The starting design is an antibody Fv directed at bacterial TsaE, the ATPase subunit of the tRNA threonylcarbamoyltransferase complex. All structures and binding effects described here are computed estimates that only experiments could confirm.

Target sequence: MIIKANLDNLDLVVNEFGDNGIYLLQGDLASGKTTLVNKIANKKLNQKAISPTFSVLNTYKNDTNTIYHYDIYQKGTKVFIENGLFENLFNDGLHLIEWADDDFIKILEQFALEYKIVKISTNNEGRLYEFS

Starting design: VH: DVQLQESGPSLVKPSQTLSLTCSVTGDYNNYDFWSWIRKFPGNRLEYMGFVFIENVSTYNPSLKSRISITRDTSKNQYYLDLNSVTTEDTATYYCANLVKGYWGQGTLVTVSA VL: DIVLTQSPATLSVTPGNSVSLSCRASQSVGNRLHWYQQKSHESPRLLIKYASQQISGIPSRFSGSGSGTDFTLSINSVETEDFGMYFCQQARSLIPTFGGGTKLEIK

Predicted starting complex, target first:
Amino acid sequence: MIIKANLDNLDLVVNEFGDNGIYLLQGDLASGKTTLVNKIANKKLNQKAISPTFSVLNTYKNDTNTIYHYDIYQKGTKVFIENGLFENLFNDGLHLIEWADDDFIKILEQFALEYKIVKISTNNEGRLYEFS
Amino acid sequence: DVQLQESGPSLVKPSQTLSLTCSVTGDYNNYDFWSWIRKFPGNRLEYMGFVFIENVSTYNPSLKSRISITRDTSKNQYYLDLNSVTTEDTATYYCANLVKGYWGQGTLVTVSA
Amino acid sequence: DIVLTQSPATLSVTPGNSVSLSCRASQSVGNRLHWYQQKSHESPRLLIKYASQQISGIPSRFSGSGSGTDFTLSINSVETEDFGMYFCQQARSLIPTFGGGTKLEIK
Repeated sequence: MIIKANLDNLDLVVNEFGDNGIYLLQGDLASGKTTLVNKIANKKLNQKAISPTFSVLNTYKNDTNTIYHYDIYQKGTKVFIENGLFENLFNDGLHLIEWADDDFIKILEQFALEYKIVKISTNNEGRLYEFS
Repeated sequence: DVQLQESGPSLVKPSQTLSLTCSVTGDYNNYDFWSWIRKFPGNRLEYMGFVFIENVSTYNPSLKSRISITRDTSKNQYYLDLNSVTTEDTATYYCANLVKGYWGQGTLVTVSA
Repeated sequence: DIVLTQSPATLSVTPGNSVSLSCRASQSVGNRLHWYQQKSHESPRLLIKYASQQISGIPSRFSGSGSGTDFTLSINSVETEDFGMYFCQQARSLIPTFGGGTKLEIK
């Protein structure tokens, strides 16, 4: 499924995210991954998301929903596991992972954790969001 | 297919370290997680922990101070060390991959004075 | 820790009859519940994954149902080869736990 959107109609993309599940956000630097997470957090929780530039995980929560926002760019999958963060993926909630690598995906598959990939790309007309 | 085989002593004295080896043969993936599980007399199963690539391991908190699980990728072997054993550690020990459903034959270890 | 309670502890059945084995979780595990069979002097064998998903090579007389906290393994028309121990296992947490087992024996 492919959705074309910009900032004005990004809710079209946000509405495709469930309240639970693991979503791997793929795209180049400045592709809008953190912007999308912020929009999701605002829509589902009425909260602002902050880039986890120096943290690996930020958690956003209200009475009914939890969003876990991960950025593993700097530390990678091995350090993620060594720090005990992989256990967090087993909690209920919406897990949004920026910069998951192939090792991360292989580990999800080894534990039979279901995930979806959201590829974010740009063209002359805006951004494309491909859900797979 | 994958074959798992546990090896090690069948009798260990209290306060000693229990050391077991799991040998893996067949068509396996280096990204597989290899686990140790034990079955006590009375059929209770306890998951002990697993090892991933480069000896990154996770353990059952009930055992964390006493357990070490490591691997030697060049030999396709996985190791369990359980320190300071007591008679309560008497069990059949299995190496396994629970996600893929592979289990070794199991090896009975008795802890007795 | 998530506690799995299996009942009954022992189930006696005449071959040809059908049975149901129960596994109850102390908190919701969604569909992340697996079933194993272990016969005497054998290692456990995976029968059902994710509450109801069948495994290639496992007879179709084994089926699973349930979600959340209540799960059932059904065996239609029990055969003599089915006698042994049956365990449930939750995969909701990183460190899984197992039920205490149900012994299926000939009546």

Binder residues carry H: for the heavy chain or L: for the light chain, and target residues have no prefix. Numbering is sequential along each chain rather than by an antibody scheme.

The Fv sits on a mostly helical surface. In CDR-H1, H:Y31 hydrogen-bonds to D103 and lies against K106, while H:D32 hydrogen-bonds to Q110. H:F33 and H:V99 cover Q110 and F111. In CDR-H2, H:F50 meets F111, H:F52 meets I81 and I107, H:V56 rests on K78 and I81, and H:E54 forms a salt bridge with K78.

On the light chain, L:L94 nestles among F86, E87, F90 and F111. L:Y50 hydrogen-bonds to the backbone of A112, and L:R92 to that of F90. L:R92 also touches N91 and pairs with D92. Each step is compared with the baseline, the best design up to that point.

## Step 1: H:V99K

With H:V99K, the predicted affinity of the binder for the target rises. The CDR-H3 valine touches Q110 and F111, whereas the lysine keeps only Q110 and forms no salt bridge.

Elsewhere, L:R32 gains hydrogen bonds to the backbone of F111 and A112, and L:R92 shifts its packing from N91 to F90. The H:D32 bond to Q110 and the H:F50 contact with F111 are lost. The benefit may therefore be indirect, arising from how the light chain settles. H:V99K enters the baseline.

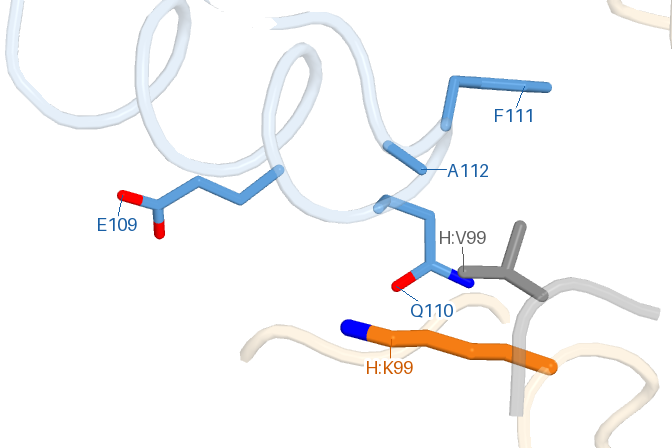
H:V99K near E109, Q110, F111 and A112, with the old side chain in gray, the new one in orange and target residues in blue. The close-ups each come from a single predicted structure, whose polar contacts are dashed; some don't hold up in repeat predictions, and the text doesn't count them.

## Step 2: H:Y31D

In silico, H:Y31D should raise affinity for the target. In the baseline, this CDR-H1 tyrosine merely leans on K106. Aspartate preserves that contact and adds a salt bridge, and H:F52 also comes to rest against K106. A carboxylate complements the lysine's charge as the aromatic ring cannot, which plausibly explains the gain. The mutation is carried forward.

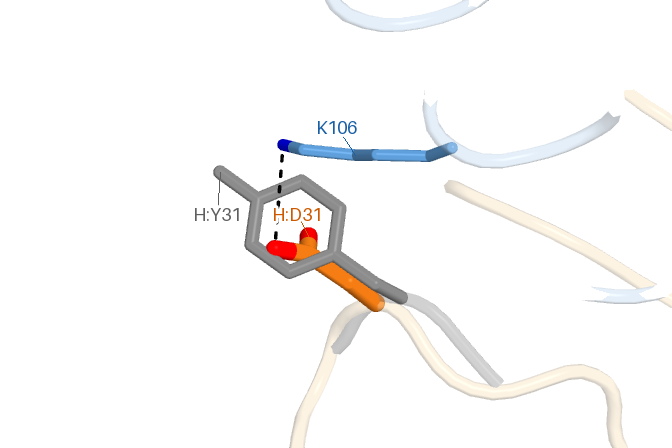
H:Y31D beside target residue K106.

## Step 3: H:F50D/H:N55D

If H:F50D/H:N55D is introduced, binding is predicted to be far poorer. Before these CDR-H2 mutations, H:F50 has no stable target contact and H:N55 makes a backbone hydrogen bond to K78. Afterwards the complex cannot be modelled reliably, so no new contacts can be described.

A charge in place of a phenylalanine near the hydrophobic patch could be costly, as could crowding more acids around H:E54. The effects of the two mutations cannot be separated, and neither is kept.

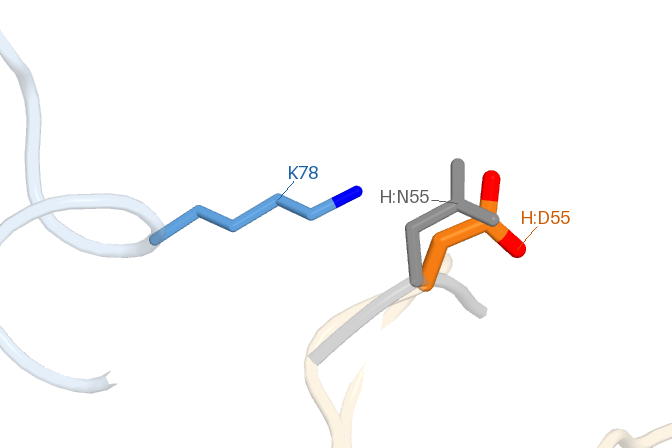
H:N55D, one mutation of the pair, with target residue K78.

## Step 4: H:I53L

Variant H:I53L, modelled against the target, shows essentially no change in affinity. Isoleucine and leucine both lie against D103 from CDR-H2, although H:F52 loses its contact with K106 in the variant. The two side chains match in size and hydrophobicity, which fits the neutral result. The baseline is unchanged.

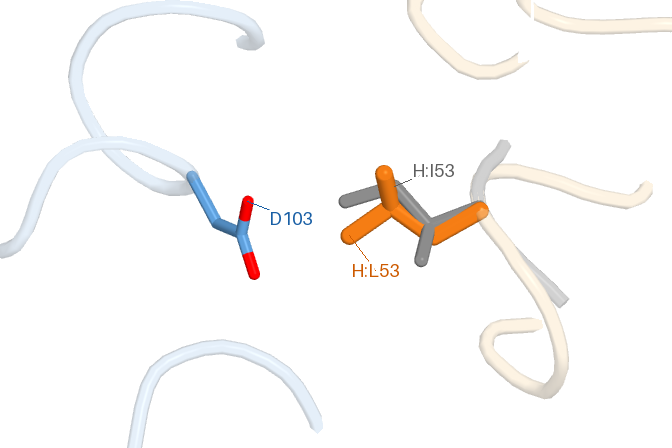
H:I53L next to target residue D103.

## Step 5: L:R32H

With L:R32H, computed affinity falls. The CDR-L1 arginine contacts F90 and hydrogen-bonds to the backbone of F111 and A112. Histidine only rests against A112, and H:F33 loses its hold on F111.

Backbone carbonyls at the end of a helix are good partners for a long, positively charged donor. Histidine is shorter and mostly neutral, and probably cannot serve them as well. L:R32 stays.

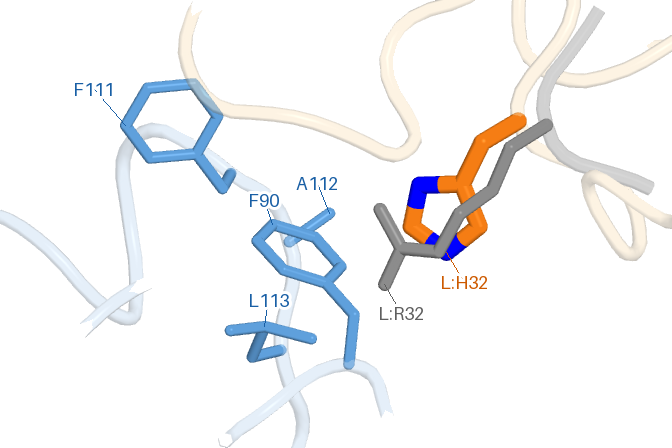
L:R32H with target residues F90, F111, A112 and L113.

## Step 6: H:N55W/L:S93V

The pair H:N55W/L:S93V is expected to lower affinity for the target. In CDR-H2, tryptophan lies against K78, but the backbone hydrogen bond made by H:N55 is gone. In CDR-L3, serine only grazes E87, F90 and F111, while valine presses against E87.

Both new side chains bring nonpolar surface up to charged residues without complementing them. That may explain the loss, though either mutation could be responsible. Both are discarded.

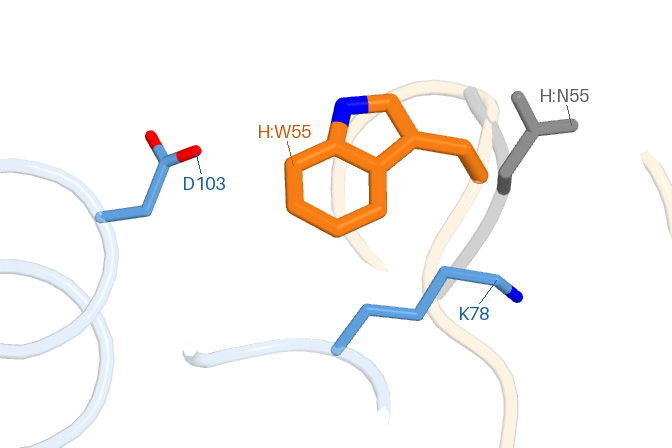
H:N55W, one mutation of the pair, near target residues K78 and D103.

## Step 7: L:R92K

If L:R92K is made, predicted binding is comparable to the baseline. The CDR-L3 arginine lies along F90 and hydrogen-bonds to its backbone, whereas lysine only brushes it. The lost contacts do not account for the neutral outcome, although the retained positive charge near the acidic D92 may matter. The baseline keeps arginine.

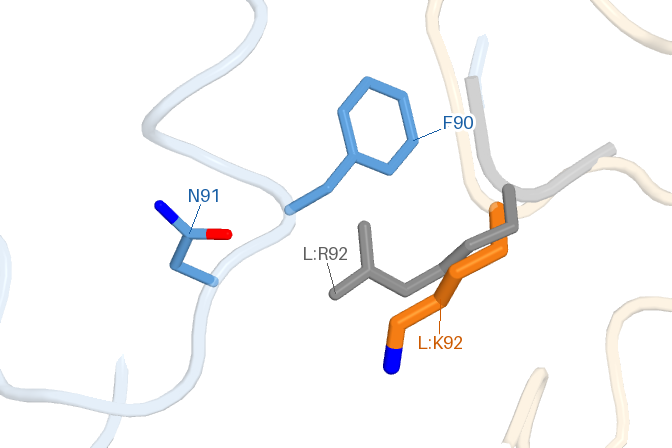
L:R92K near target residues F90 and N91.

## Step 8: L:Y50R

Variant L:Y50R shows a computed loss in affinity. By this stage the CDR-L2 tyrosine has only marginal contact with F111 and A112, and the same is true of arginine. The contacts thus leave the loss unexplained. One possibility is that the ring supports neighbouring binder side chains. The mutation is not retained.

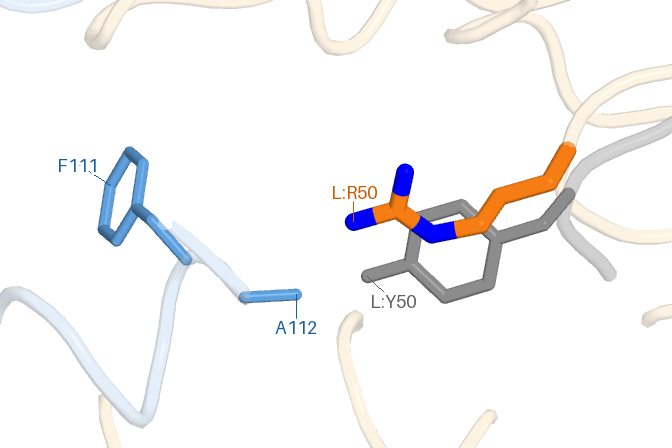
L:Y50R facing target residues F111 and A112.

## Step 9: L:L94D

With L:L94D, predicted affinity falls sharply. The CDR-L3 leucine fits against F86, E87 and F111 and makes a backbone hydrogen bond to E87. Aspartate touches E87 and F90, gives up F86 and F111, and puts its negative charge close to that of E87.

The surrounding interface also shifts. H:F52 reaches D103, H:K99 reaches E109 and L:R32 moves from F90 to L113, while H:N55 loses its bond to K78. Lost hydrophobic packing together with charge repulsion is the likely cause of the drop. L:L94 stays.

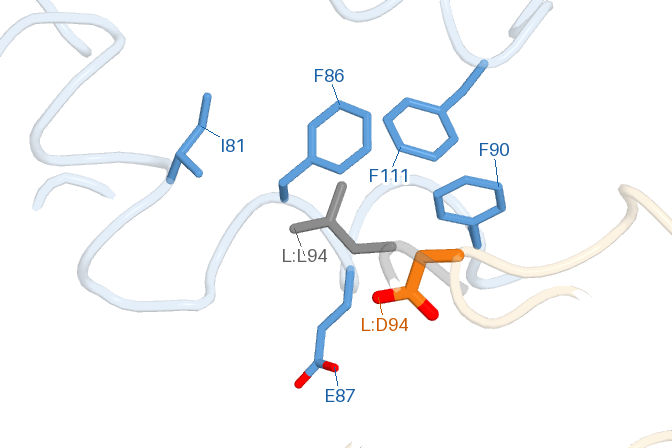
L:L94D among target residues I81, F86, E87, F90 and F111.

## Step 10: L:Y50L

In silico, L:Y50L should lower affinity for the target. Tyrosine skims F111 and A112, leucine skims only A112, and the distant H:N55 bond to K78 disappears. These small changes explain little. Since both a charged and an aliphatic replacement fare worse, the shape or hydroxyl of tyrosine may matter here. The baseline is unchanged.

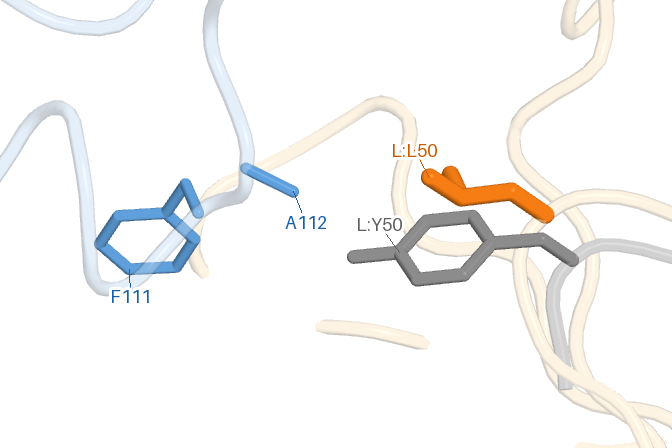
L:Y50L facing target residues F111 and A112.

## Step 11: L:S93R

If L:S93R is made, binding is predicted to be better. Serine hardly reaches E87, F90 or F111. Arginine lies along F90 and hydrogen-bonds to both its backbone and N91. On either side, L:R92 regains its salt bridge with D92 and L:L94 regains contact with F90.

The H:F52 contact with K106, the H:N55 bond to K78 and the L:R32 contact with F90 are lost. Arginine seems to outweigh these losses by combining a long stem for packing with a tip that donates hydrogen bonds. L:S93R joins the baseline.

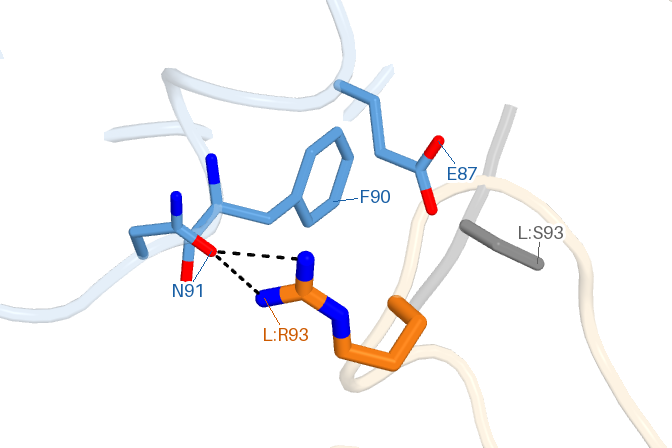
L:S93R with target residues E87, F90 and N91.

## Step 12: L:R93M

Variant L:R93M gives a predicted loss in affinity. Methionine rests on E87 and makes none of the arginine's interactions with F90 and N91. L:R92 picks up contact with F90 and a hydrogen bond to N91, but gives up its salt bridge with D92. Length alone appears insufficient at this position without a charged, hydrogen-bonding tip. L:R93 stays.

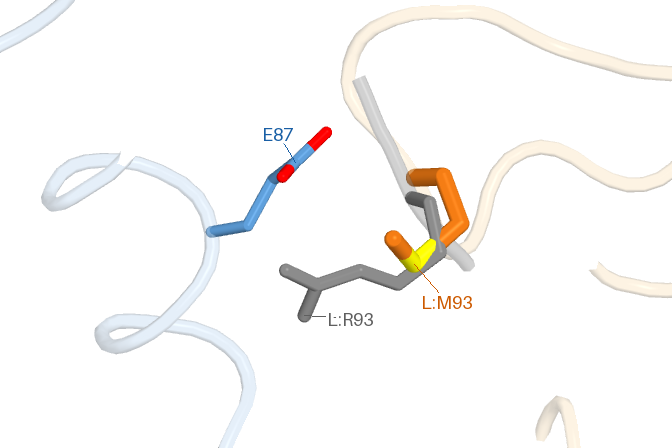
L:R93M beside target residue E87, with the old binder overlaid on the new pose.

## Step 13: H:I53L/L:G30K

With H:I53L/L:G30K, modelled affinity rises. In CDR-L1, glycine has no lasting target contact, while lysine forms a salt bridge with D92. In CDR-H2, leucine turns a glancing contact with D103 into a closer one. H:D32 recovers its bond to Q110 and H:F52 its contact with K106, while H:F33 loses contact with I107.

H:I53L alone is neutral in step 4, which points toward the new salt bridge. However, that comparison uses an earlier baseline and L:G30K is not tested alone, so the credit remains uncertain. Both mutations are carried forward.

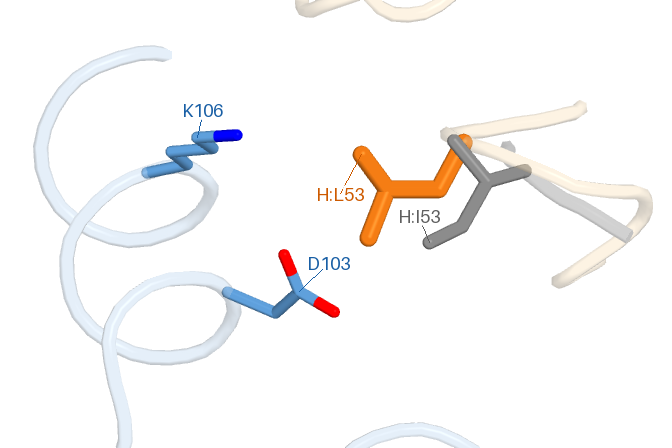
H:I53L, one mutation of the pair, near target residues D103 and K106.

## Step 14: H:F50N

H:F50N is expected to lower affinity for the target. In this baseline the phenylalanine sits against I107 and F111, whereas asparagine scarcely reaches F111. H:F52 gains contact with F111 but leaves K106, H:L53 leaves D103, and H:E54 comes close to the like-charged D103.

A small polar side chain probably leaves the hydrophobic patch underfilled and lets CDR-H2 shift. This agrees with step 3, although H:F50D is not isolated there. H:F50 stays.

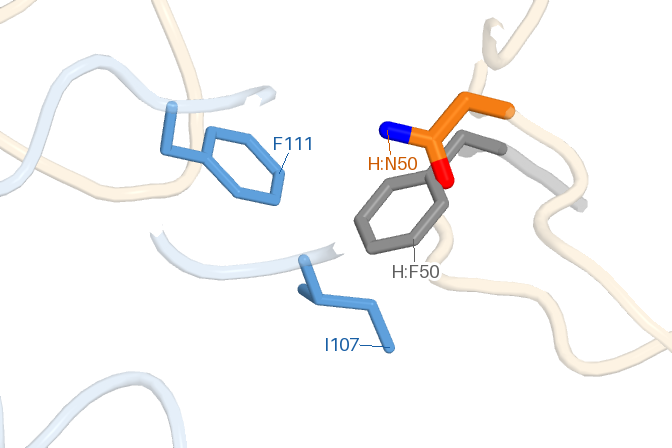
H:F50N with target residues I107 and F111.

## Step 15: L:R93S

If L:R93S is made, computed binding is much poorer. Restoring serine removes the packing against F90 and the hydrogen bonds to F90 and N91, leaving only faint contact with E87, F90 and F111. The L:R92 salt bridge with D92, the H:D32 bond to Q110 and the H:F50 contact with F111 also go.

L:R32 and L:R92 close in on F90, and L:L94 makes a backbone hydrogen bond to E87, but these gains do not compensate. Together with steps 11 and 12, this suggests that L:R93 steadies the interface beyond its own contacts. Arginine is retained.

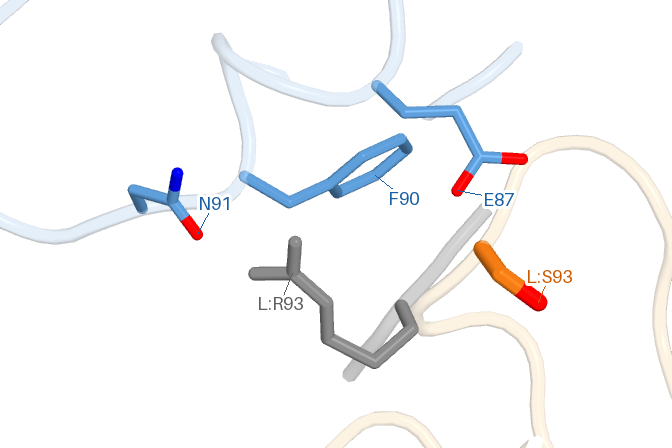
L:R93S with target residues E87, F90 and N91.

## Step 16: H:V56Y

Variant H:V56Y, modelled against the target, shows a loss in affinity. The CDR-H2 valine touches K78 and I81. Tyrosine keeps both, extends to T77, D103 and I107, and hydrogen-bonds to D103. H:N55 regains its backbone bond to K78, and H:F52 trades I81 for Q110.

The broader contact does not explain the loss. The larger ring may crowd H:F52 away from I81, or partly bury charged target groups. The mutation is discarded.

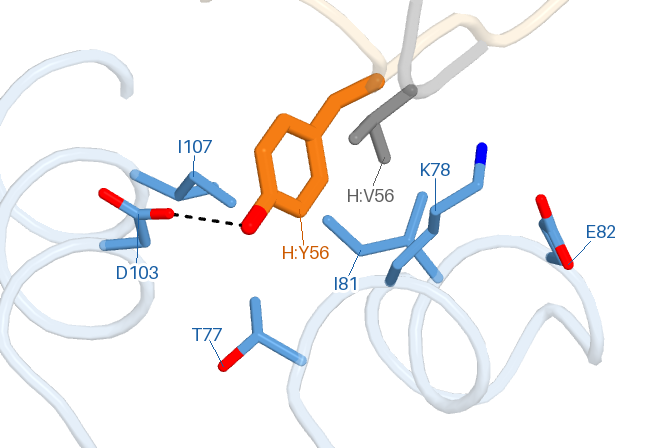
H:V56Y among target residues T77, K78, I81, E82, D103 and I107.

## The final design and what the target favors

The best design overall is the baseline established in step 13, carrying H:Y31D/H:I53L/H:V99K/L:G30K/L:S93R. It is predicted to bind far better than the starting design, and its interface is modelled with confidence.

Final design: VH: DVQLQESGPSLVKPSQTLSLTCSVTGDYNNDDFWSWIRKFPGNRLEYMGFVFLENVSTYNPSLKSRISITRDTSKNQYYLDLNSVTTEDTATYYCANLKKGYWGQGTLVTVSA VL: DIVLTQSPATLSVTPGNSVSLSCRASQSVKNRLHWYQQKSHESPRLLIKYASQQISGIPSRFSGSGSGTDFTLSINSVETEDFGMYFCQQARRLIPTFGGGTKLEIK

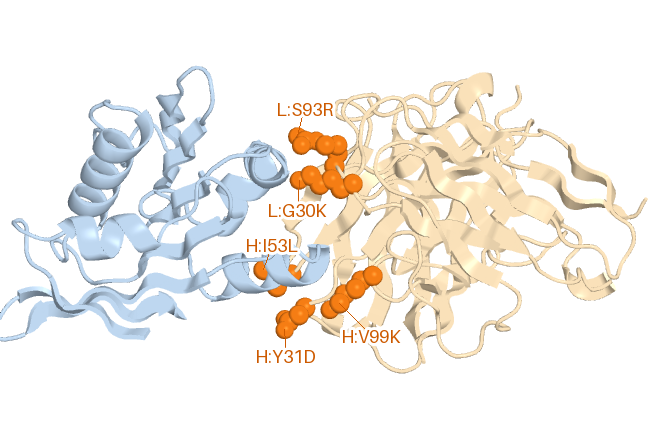
The final complex, with the target in pale blue, the binder in pale orange and side chains that differ from the start as orange spheres.

The predictions favor a hydrophobic centre over I81, F86, F90, I107 and F111. It is covered by aromatic H:F33, H:F50 and H:F52, aliphatic L:L94 and compact H:V56. The rings at H:33 and H:52 are never varied, so their importance is inferred from contacts alone.

Around that centre, the models favor matched charges and hydrogen bonds. On the heavy chain, aspartate at H:31 pairs with K106, while H:D32 and H:K99 meet Q110. On the light chain, arginine at L:32 engages the backbone of F111 and A112, and arginine at L:93 engages F90 and N91. L:K30 and L:R92 supply positive charge to D92. Lysine appears tolerated at L:92, as does either isoleucine or leucine at H:53.

The predictions argue most strongly against an acid at L:94 beside E87, serine at L:93, and the paired aspartates at H:50 and H:55. They also disfavor asparagine at H:50, histidine at L:32, methionine at L:93 and a bulky tyrosine at H:56. At L:50 they favor keeping tyrosine, despite its slight contact with the target.